Target, a pyridoxamine kinase/phosphomethylpyrimidine kinase domain-containing protein from an uncultured Parabacteroides sp.: MLGEAYLEGPYTKEYIESLLRRLSREIGPKKVVITGVYFDDVHLGAAVYNADTDQVDYAFSHRIDGYYHGTGDVFASAVLAAVLSGSGLKEAIEIAVNFTVGSIKRTKEAQTDIRFGVNFEAGLKDLANILNK

Starting binder: QHGLYFPPRATLSRDDFSSPEEAFRTTLLALVREDALAPPGGARAVEVDDDLLILAPSDPDRPDREAFLARVDEFAARV

Predicted starting complex, target first:
């Protein structure tokens, strides 16, 4: 029986939320996003914090098998684009999760060498349409 | 010791962009440049107008997440 011994330390929601608040306090920005967040083997996503409301939100999607370069860069860039277009933090990370997953699926379906990074360019028109509403 | 306890970061302004597409492409380029400077298991950061901070691991699908979170945690504990 290894249930309690298998419990991993800094992966809890409590840890992530403490980290978000500490980052806002120590670095200064009132809005903080951490990407690459997961609490199980099935979902991958992000956490956001807004110091003005002291609110944490999450967005997750189903993890796609395989190793894909540049997913963190694509995700962060989509979050920024959404925030600058007027989206709230939770909406922004939801848009970014969906955009990043779409880019990974296009890469996987095209059977391209995944070392070239994810195929984000084909999705940029759709991203722009979502953000220009 | 400057920069050793916090990932390198791009500092951007809302005035740097005229469209969502430009914001996406400019941010992506800045992050790729910073990734070349990050230590193994590294993290990247974008800060906009002292208002928004985005922290991303270099590869969110790899098991380097522990190293990423540990480095960010060490920064938050720094005096």
């Amino acid at each position: 029986m290894l249930g309690e011994a298998y419990l991993e330390g800094p992966y809890t929601k409590e840890y992530i939320e403490s980290l978000l608040r500490r980052l806002s306090r120590e670095i200064g920005p009132k809005k903080v996003v951490i990407t690459g967040v997961y609490f199980d083997d099935v979902h991958l996503g992000a956490a956001v914090y807004n110091a003005d409301t002291d609110q944490v939100d999450y967005a997750f999607s189903h993890r796609i098998d395989g190793y894909y370069h540049g997913t963190g860069d694509v995700f962060a860039s989509a979050v920024l684009a959404a925030v600058l277009s007027g989206s709230g933090l939770k909406e922004a990370i939801e848009i970014a999760v969906n955009f990043t997953v779409g880019s990974i699926k296009r890469t996987k379906e095209a059977q391209t060498d995944i070392r070239f990074g994810v195929n984000f360019e084909a999705g940029l028109k759709d991203l722009a349409n979502i953000l220009n509403k | 010791q400057h920069g050793l306890y916090f990932p390198p970061r791009a500092t951007l302004s809302r005035d740097d962009f005229s469209s969502p597409e430009e914001a996406f492409r400019t941010t992506l380029l800045a992050l790729v440049r910073e990734d070349a400077l990050a230590p193994p298991g590294g993290a990247r950061a974008v800060e906009v107008d002292d208002d928004l901070l985005i922290l991303a691991p270099s590869d969110p699908d790899r098991p380097d997440r522990e190293a990423f979170l540990a480095r960010v945690d060490e920064f938050a504990a720094r005096v």

All structures and binding effects were computed predictions, and none was measured.

## Variant 1: D59F and R65M

Binder loop residue D59 lay against target Y67, while R65, in the binder's second helix, had no stable partner. Given D59F and R65M, the binder was predicted to bind no differently. F59 still met target Y67 and M65 reached H69, but hydrophobic side chains apparently offered little advantage beside these target loops. The starting binder remained the parent sequence.

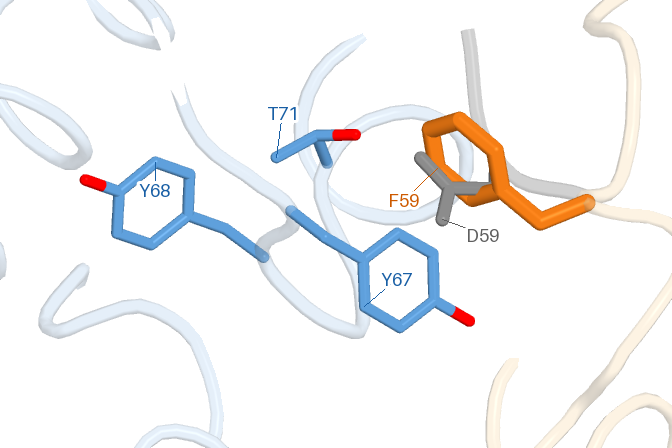
D59F near target Y67, Y68 and T71, with the old side chain gray, the new one orange and target residues blue. These views use one predicted model apiece and draw its polar contacts as dashes; the text follows the consensus of the predictions, so the two can differ.

## Variant 2: T27S and D73Y

T27, in the binder's first helix, rested on target S77 and L80, and the binder's own D73, in its second helix, made no lasting contact. T27S with D73Y left the modelled hold on the target as it was. Y73 found no partner. S27 gave up target L80 but hydrogen-bonded to S77, perhaps an even trade. Neither replacement was kept.

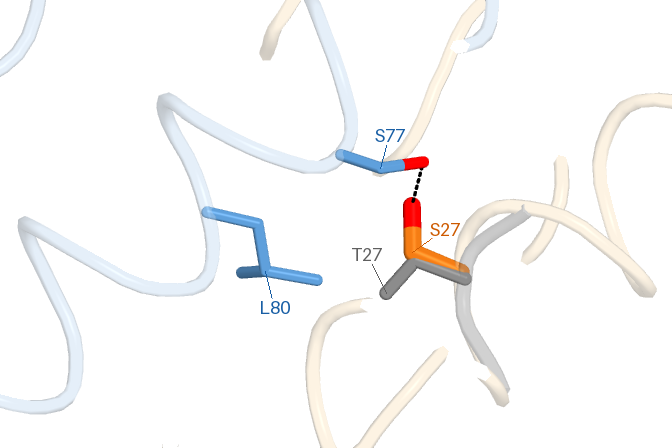
T27S beside target S77 and L80.

## Variant 3: L31Y and L55Q

First-helix L31 touched target D73. L55, on the binder's third strand, contacted target L23 and I34 and formed backbone hydrogen bonds with V33 and T35. After L31Y and L55Q, the binder was expected to bind as before. Y31 additionally reached target A76, while Q55 lost the hydrophobic contacts but retained the backbone bonds, which may have mattered more. The parent sequence stood.

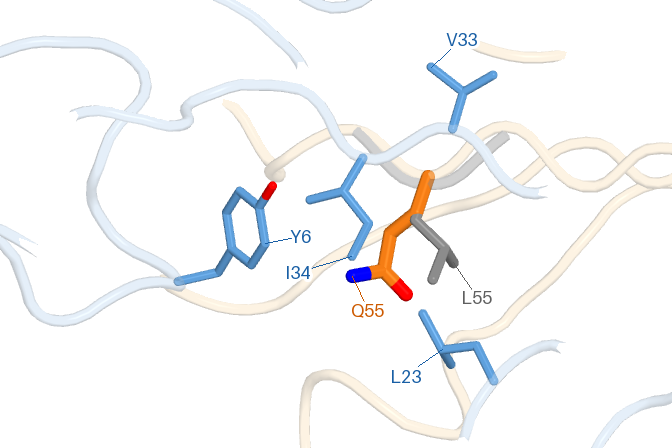
L55Q with target Y6, L23, V33 and I34.

## Variant 4: V48S and L52F

V48, on the binder's second strand, leaned on target L80, and third-strand L52 lay against target K31 and V83. Predicted binding under V48S and L52F was impaired. S48 only grazed target L80, whereas F52 extended to V33, V79, L80 and L89. Binder L53 and L55 lost target I27 and L23, respectively. A polar serine may have suited this hydrophobic patch poorly, or the ring may have displaced its neighbors. Both were dropped.

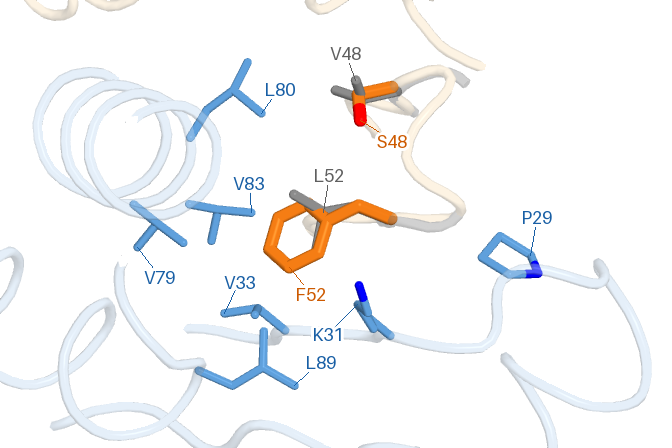
L52F and V48S among target residues including K31, V33, L80 and V83.

## Variant 5: P60M and E66R

Neither binder loop residue P60 nor second-helix E66 engaged the target consistently. P60M and E66R left computed binding essentially where it was. The new side chains also stayed out of contact, which probably explained why freeing the proline backbone and reversing a charge had so little effect. The parent sequence was unchanged.

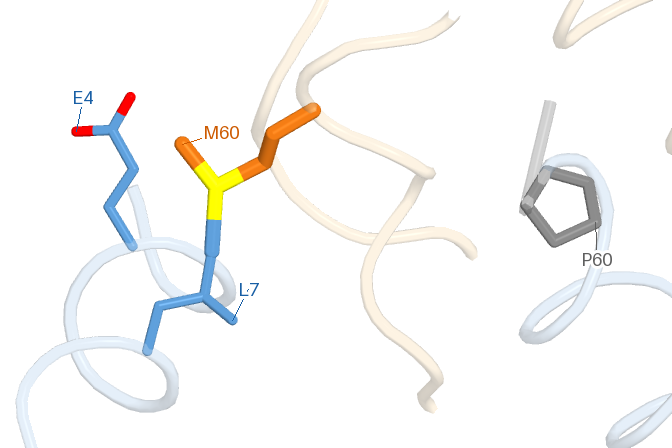
P60M near target E4 and L7, with the old binder superimposed on the new pose.

## Variant 6: V46M and L53I

Second-strand V46 only brushed target L80. Third-strand L53 contacted target I27 and P29 and paired its backbone with K31 and V33. With V46M and L53I, predicted affinity held. M46 settled against target L80 and I53 added V32, while binder I54 lost target V79. These conservative exchanges seemed to rearrange the hydrophobic packing without strengthening it, and were not kept.

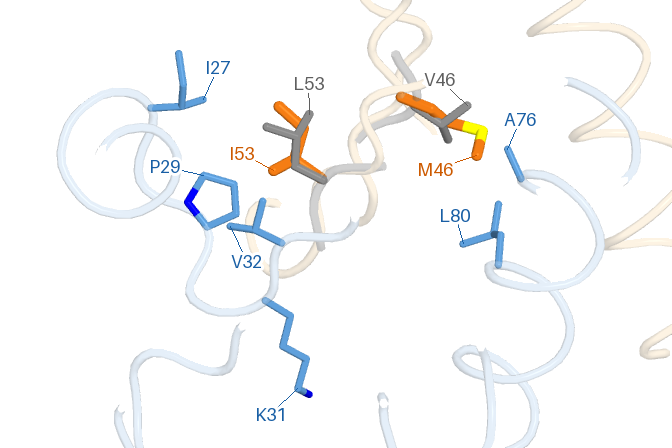
L53I and V46M near target residues including I27, P29, V32 and L80.

## Variant 7: V32A and A76V

The binder's V32, in its first helix, skimmed target D73, and the binder's A76, in its second, had no steady partner. With V32A and A76V, the binder was predicted to bind about equally well. Neither new residue held a target contact, suggesting that a small change of size mattered little at these positions. The parent sequence stayed.

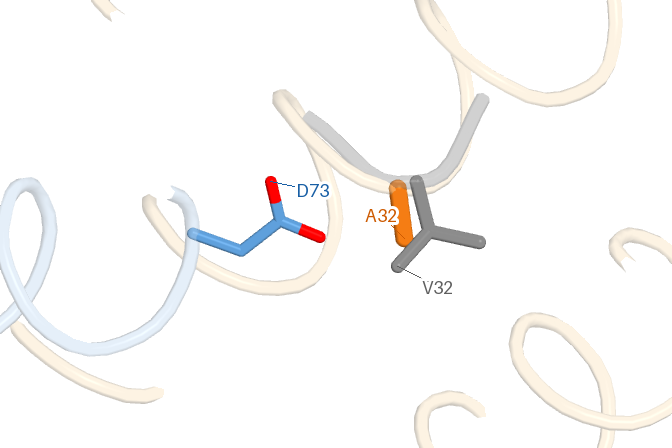
V32A near target D73.

## Variant 8: E47H and E66I

E47, on the binder's second strand, rested against target P29, while second-helix E66 was out of contact. E47H and E66I left the modelled grip neither tighter nor looser. H47 made only glancing contact with target I27 and P29, and I66 made none. Neither acidic group appeared necessary, and the variant was set aside.

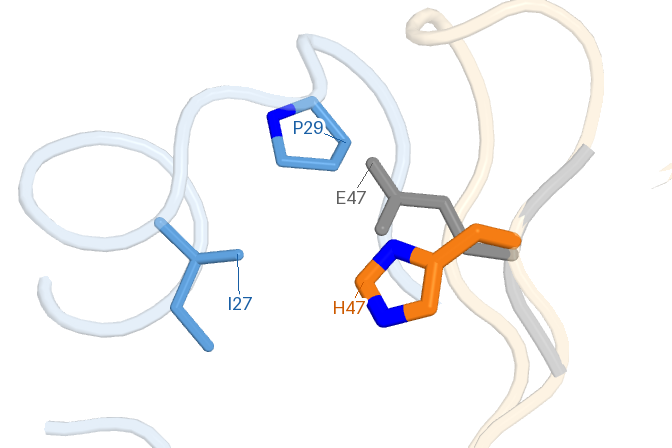
E47H beside target I27 and P29.

## Variant 9: E47Q and R65E

Binder E47, next to target P29, was replaced again, together with the unpartnered second-helix R65. After E47Q and R65E, the binder was expected to bind much as the parent sequence did. Q47 preserved the contact with target P29, plausibly because a proline ring offers nonpolar surface and no charge to pair with. E65 found no partner, and neither replacement was retained.

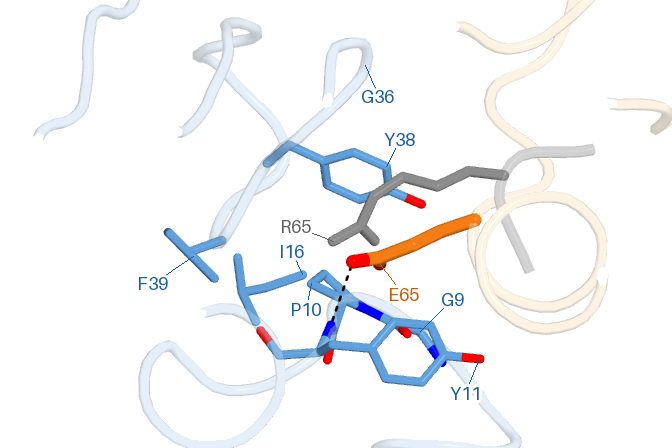
R65E with nearby target residues including Y11, Y38 and F39.

## Variant 10: E47M and L55A

In the binder's strands, E47 met target P29, and L55 met target L23 and I34. Computed binding under E47M and L55A was preserved. M47 still touched target P29. A55 shed the side-chain contacts and one hydrogen bond to target T35 but stayed backbone-paired with V33 and T35. As with glutamine, position 55 seemed to contribute chiefly through its main chain. The parent sequence remained.

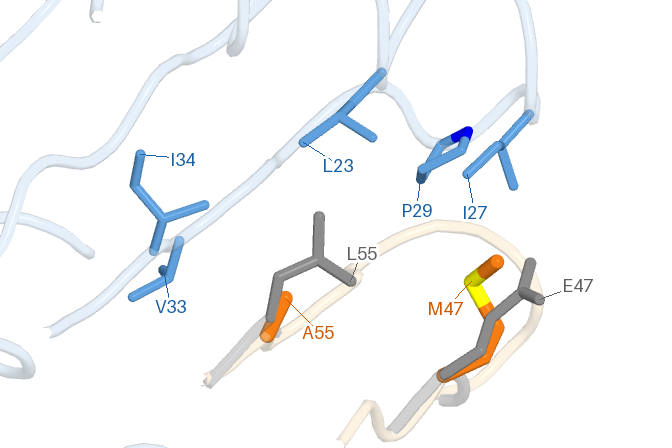
L55A and E47M with target L23, I27, P29, V33 and I34.

## Variant 11: F6D and L53Y

Binder loop residue F6 and third-strand L53 both touched target I27, and L53 also met P29. F6D and L53Y pushed predicted binding upward. D6 had no stable contact, while Y53 kept its backbone pairing and spanned target L23, I27 and P29. The larger ring may have covered this hydrophobic patch better than leucine or isoleucine, although its effect was not separated from that of F6D. This variant became the parent sequence.

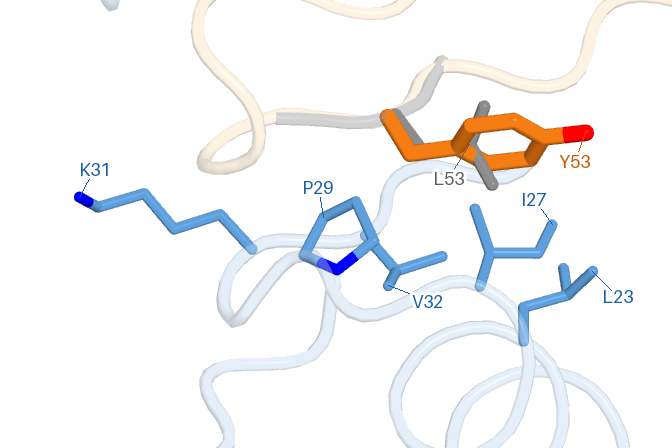
L53Y with target L23, I27, P29, K31 and V32.

## Variant 12: G41W and G42L

G41 and G42, on the binder's second strand, made no consistent target contact. As a result of G41W and G42L, predicted affinity decreased. Neither bulky side chain found a partner. Binder A23 and F24 lost target A81 and V74, respectively, and binder D35 came near the like-charged target D73. Glycine may have allowed a backbone shape that larger residues disfavor, but the contacts did not settle the cause. Both glycines were retained.

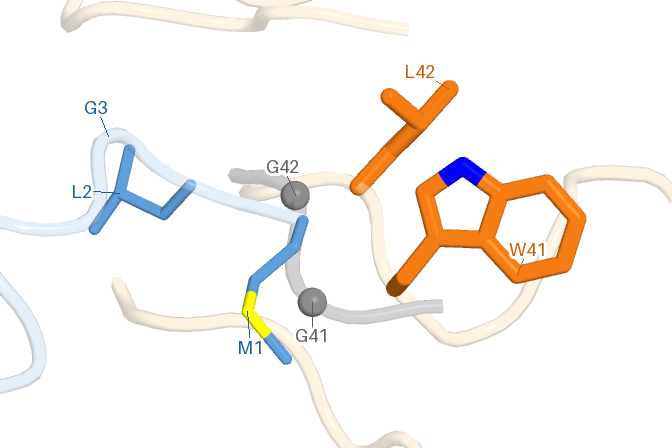
G41W and G42L near target M1, L2 and G3.

## Variant 13: T27A and I54L

First-helix T27 sat against target S77 and L80, and third-strand I54 against target V33 and L80. Given T27A and I54L, the binder was predicted to bind better. A27 kept the same partners, while L54 added target T35, A76 and V79. Leucine may have fitted better between the target's strand and helix, and alanine, which favors helices, may have seated the binder's helix more snugly. Their shares of the gain were unresolved, and both entered the parent sequence.

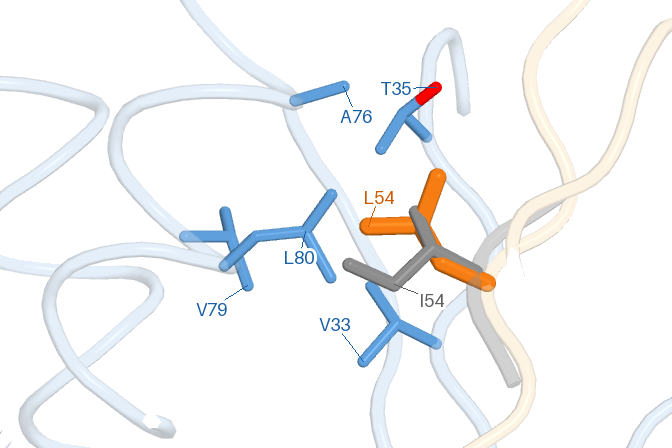
I54L among target V33, T35, A76, V79 and L80.

## Variant 14: A56V and R71F

Third-strand A56 lightly touched target Y6, T35 and A76. Second-helix R71 hydrogen-bonded to the backbone of target F116 and V118 and formed a salt bridge with E121. A56V and R71F left the computed hold unchanged. V56 pressed on target A76, and F71 lay against F116 and F120. Nonpolar packing may have offset the lost polar bonds. Neither replacement was carried forward.

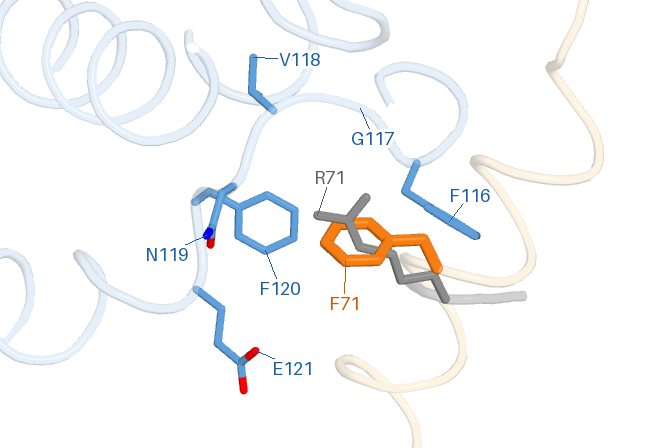
R71F alongside the target stretch from F116 to E121.

## Variant 15: L31P and E47G

First-helix L31 now contacted target A76 and S77, and second-strand E47 still met target P29. After L31P and E47G, the binder was expected to bind far more loosely. Both positions lost contact and the binder shifted on the target. Tyrosine had been tolerated at 31, as had several side chains at 47, so the backbone was the likely problem: proline disrupts helices, and glycine destabilizes strands. Either could have been responsible, and both were discarded.

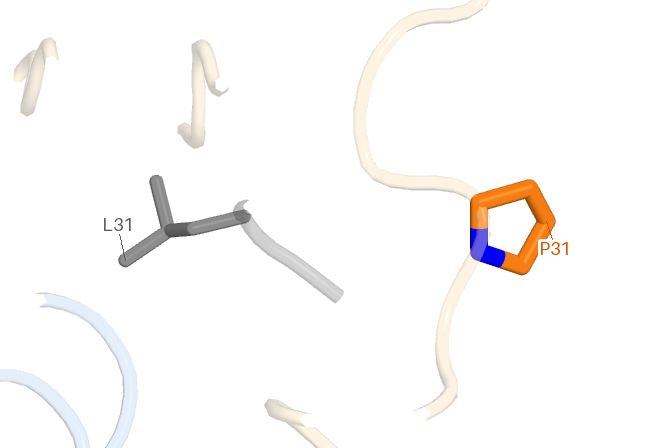
L31P, with the old binder superimposed on the new pose and no target residue near enough to draw.

## Variant 16: H2L and A27N

H2, in the binder's N-terminal loop, grazed target M1, and first-helix A27 sat against target S77 and L80. Modelled binding under H2L and A27N was severely impaired. L2 had no partner, N27 retained only target L80, and the binder moved, bringing its D35 and D51 near target D73 and D52, respectively. Since serine, threonine and alanine all fitted at 27, asparagine's larger amide may have crowded the helices apart, though H2L was not excluded as a cause. The parent sequence stood.

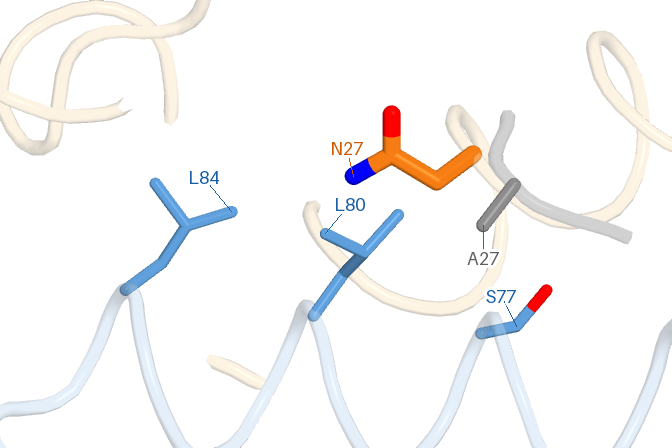
A27N with target S77, L80 and L84.

## Variant 17: A43P and F75W

Second-strand A43 touched target Y6, and second-helix F75 lay against target F120, E121 and L124. A43P and F75W moved predicted binding upward. Both new residues kept the same partners, while binder G41 gained a backbone hydrogen bond with target Y6 and binder L4 reached target L19. Proline may have steadied the strand, and tryptophan may have covered its patch more fully, but neither was tested alone. This variant became the parent sequence.

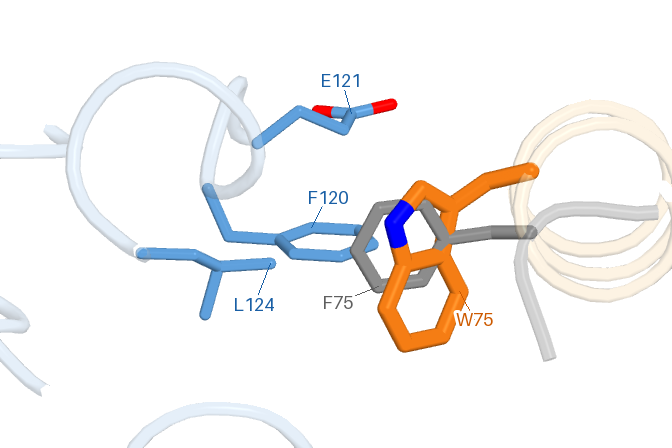
F75W against target F120, E121 and L124.

## Variant 18: S13R and S58E

Binder loop residues S13 and S58 had no lasting target contacts. With S13R and S58E, predicted affinity decreased. R13 merely skimmed target L84 and E58 found no partner. Binder G41 lost its bond to target Y6, and binder Y5 and L31 lost target L23 and S77, respectively. These distant losses had no clear explanation in the new side chains. Both serines were kept.

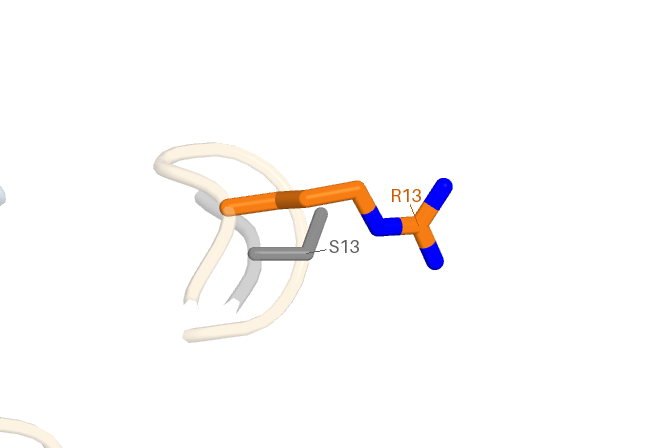
S13R, with no target residue close enough to be shown.

## Final sequence

Variant 17 was the best overall. It carried F6D, T27A, A43P, L53Y, I54L and F75W, and was predicted to bind far better than the starting binder, with a confidently modelled interface.

Final binder: QHGLYDPPRATLSRDDFSSPEEAFRTALLALVREDALAPPGGPRAVEVDDDLYLLAPSDPDRPDREAFLARVDEWAARV

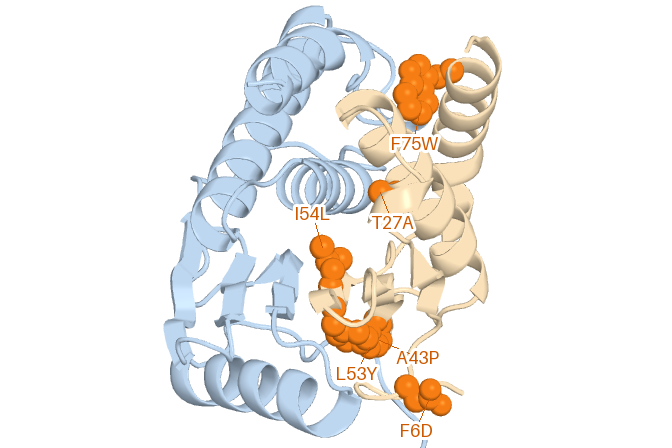
The final complex, with the target pale blue, the binder pale orange and side chains that differ from the start as orange spheres.

## What the predictions favored

The predictions favored a binder strand, residues 51 to 55, paired through its backbone with target K30, K31, V33 and T35. Binder Y53 supplied an aromatic ring for target L23, I27 and P29, and L54 an aliphatic side chain between V33 and the helix bearing A76, V79 and L80. Positions 47 and 55 accepted varied side chains.

In the binder's first helix, a small residue at 27 suited target S77 and L80. F24, never varied, lay among target F99, F120, L124 and L127. In the second helix, the favored design placed aromatic F68 and W75 against target F120, with R71 bonding to the adjoining loop and E121. Binder G41 and P43 met target Y6. Each gain came from a pair of replacements, so individual preferences remained inferences.

Patterns to avoid, also inferred from pairs, were proline at binder 31 with glycine at 47, asparagine at 27 with leucine at 2, bulky residues at 41 and 42, serine at 48 with phenylalanine at 52, and R13 with E58. Extra hydrophobic contacts did not by themselves ensure tighter predicted binding.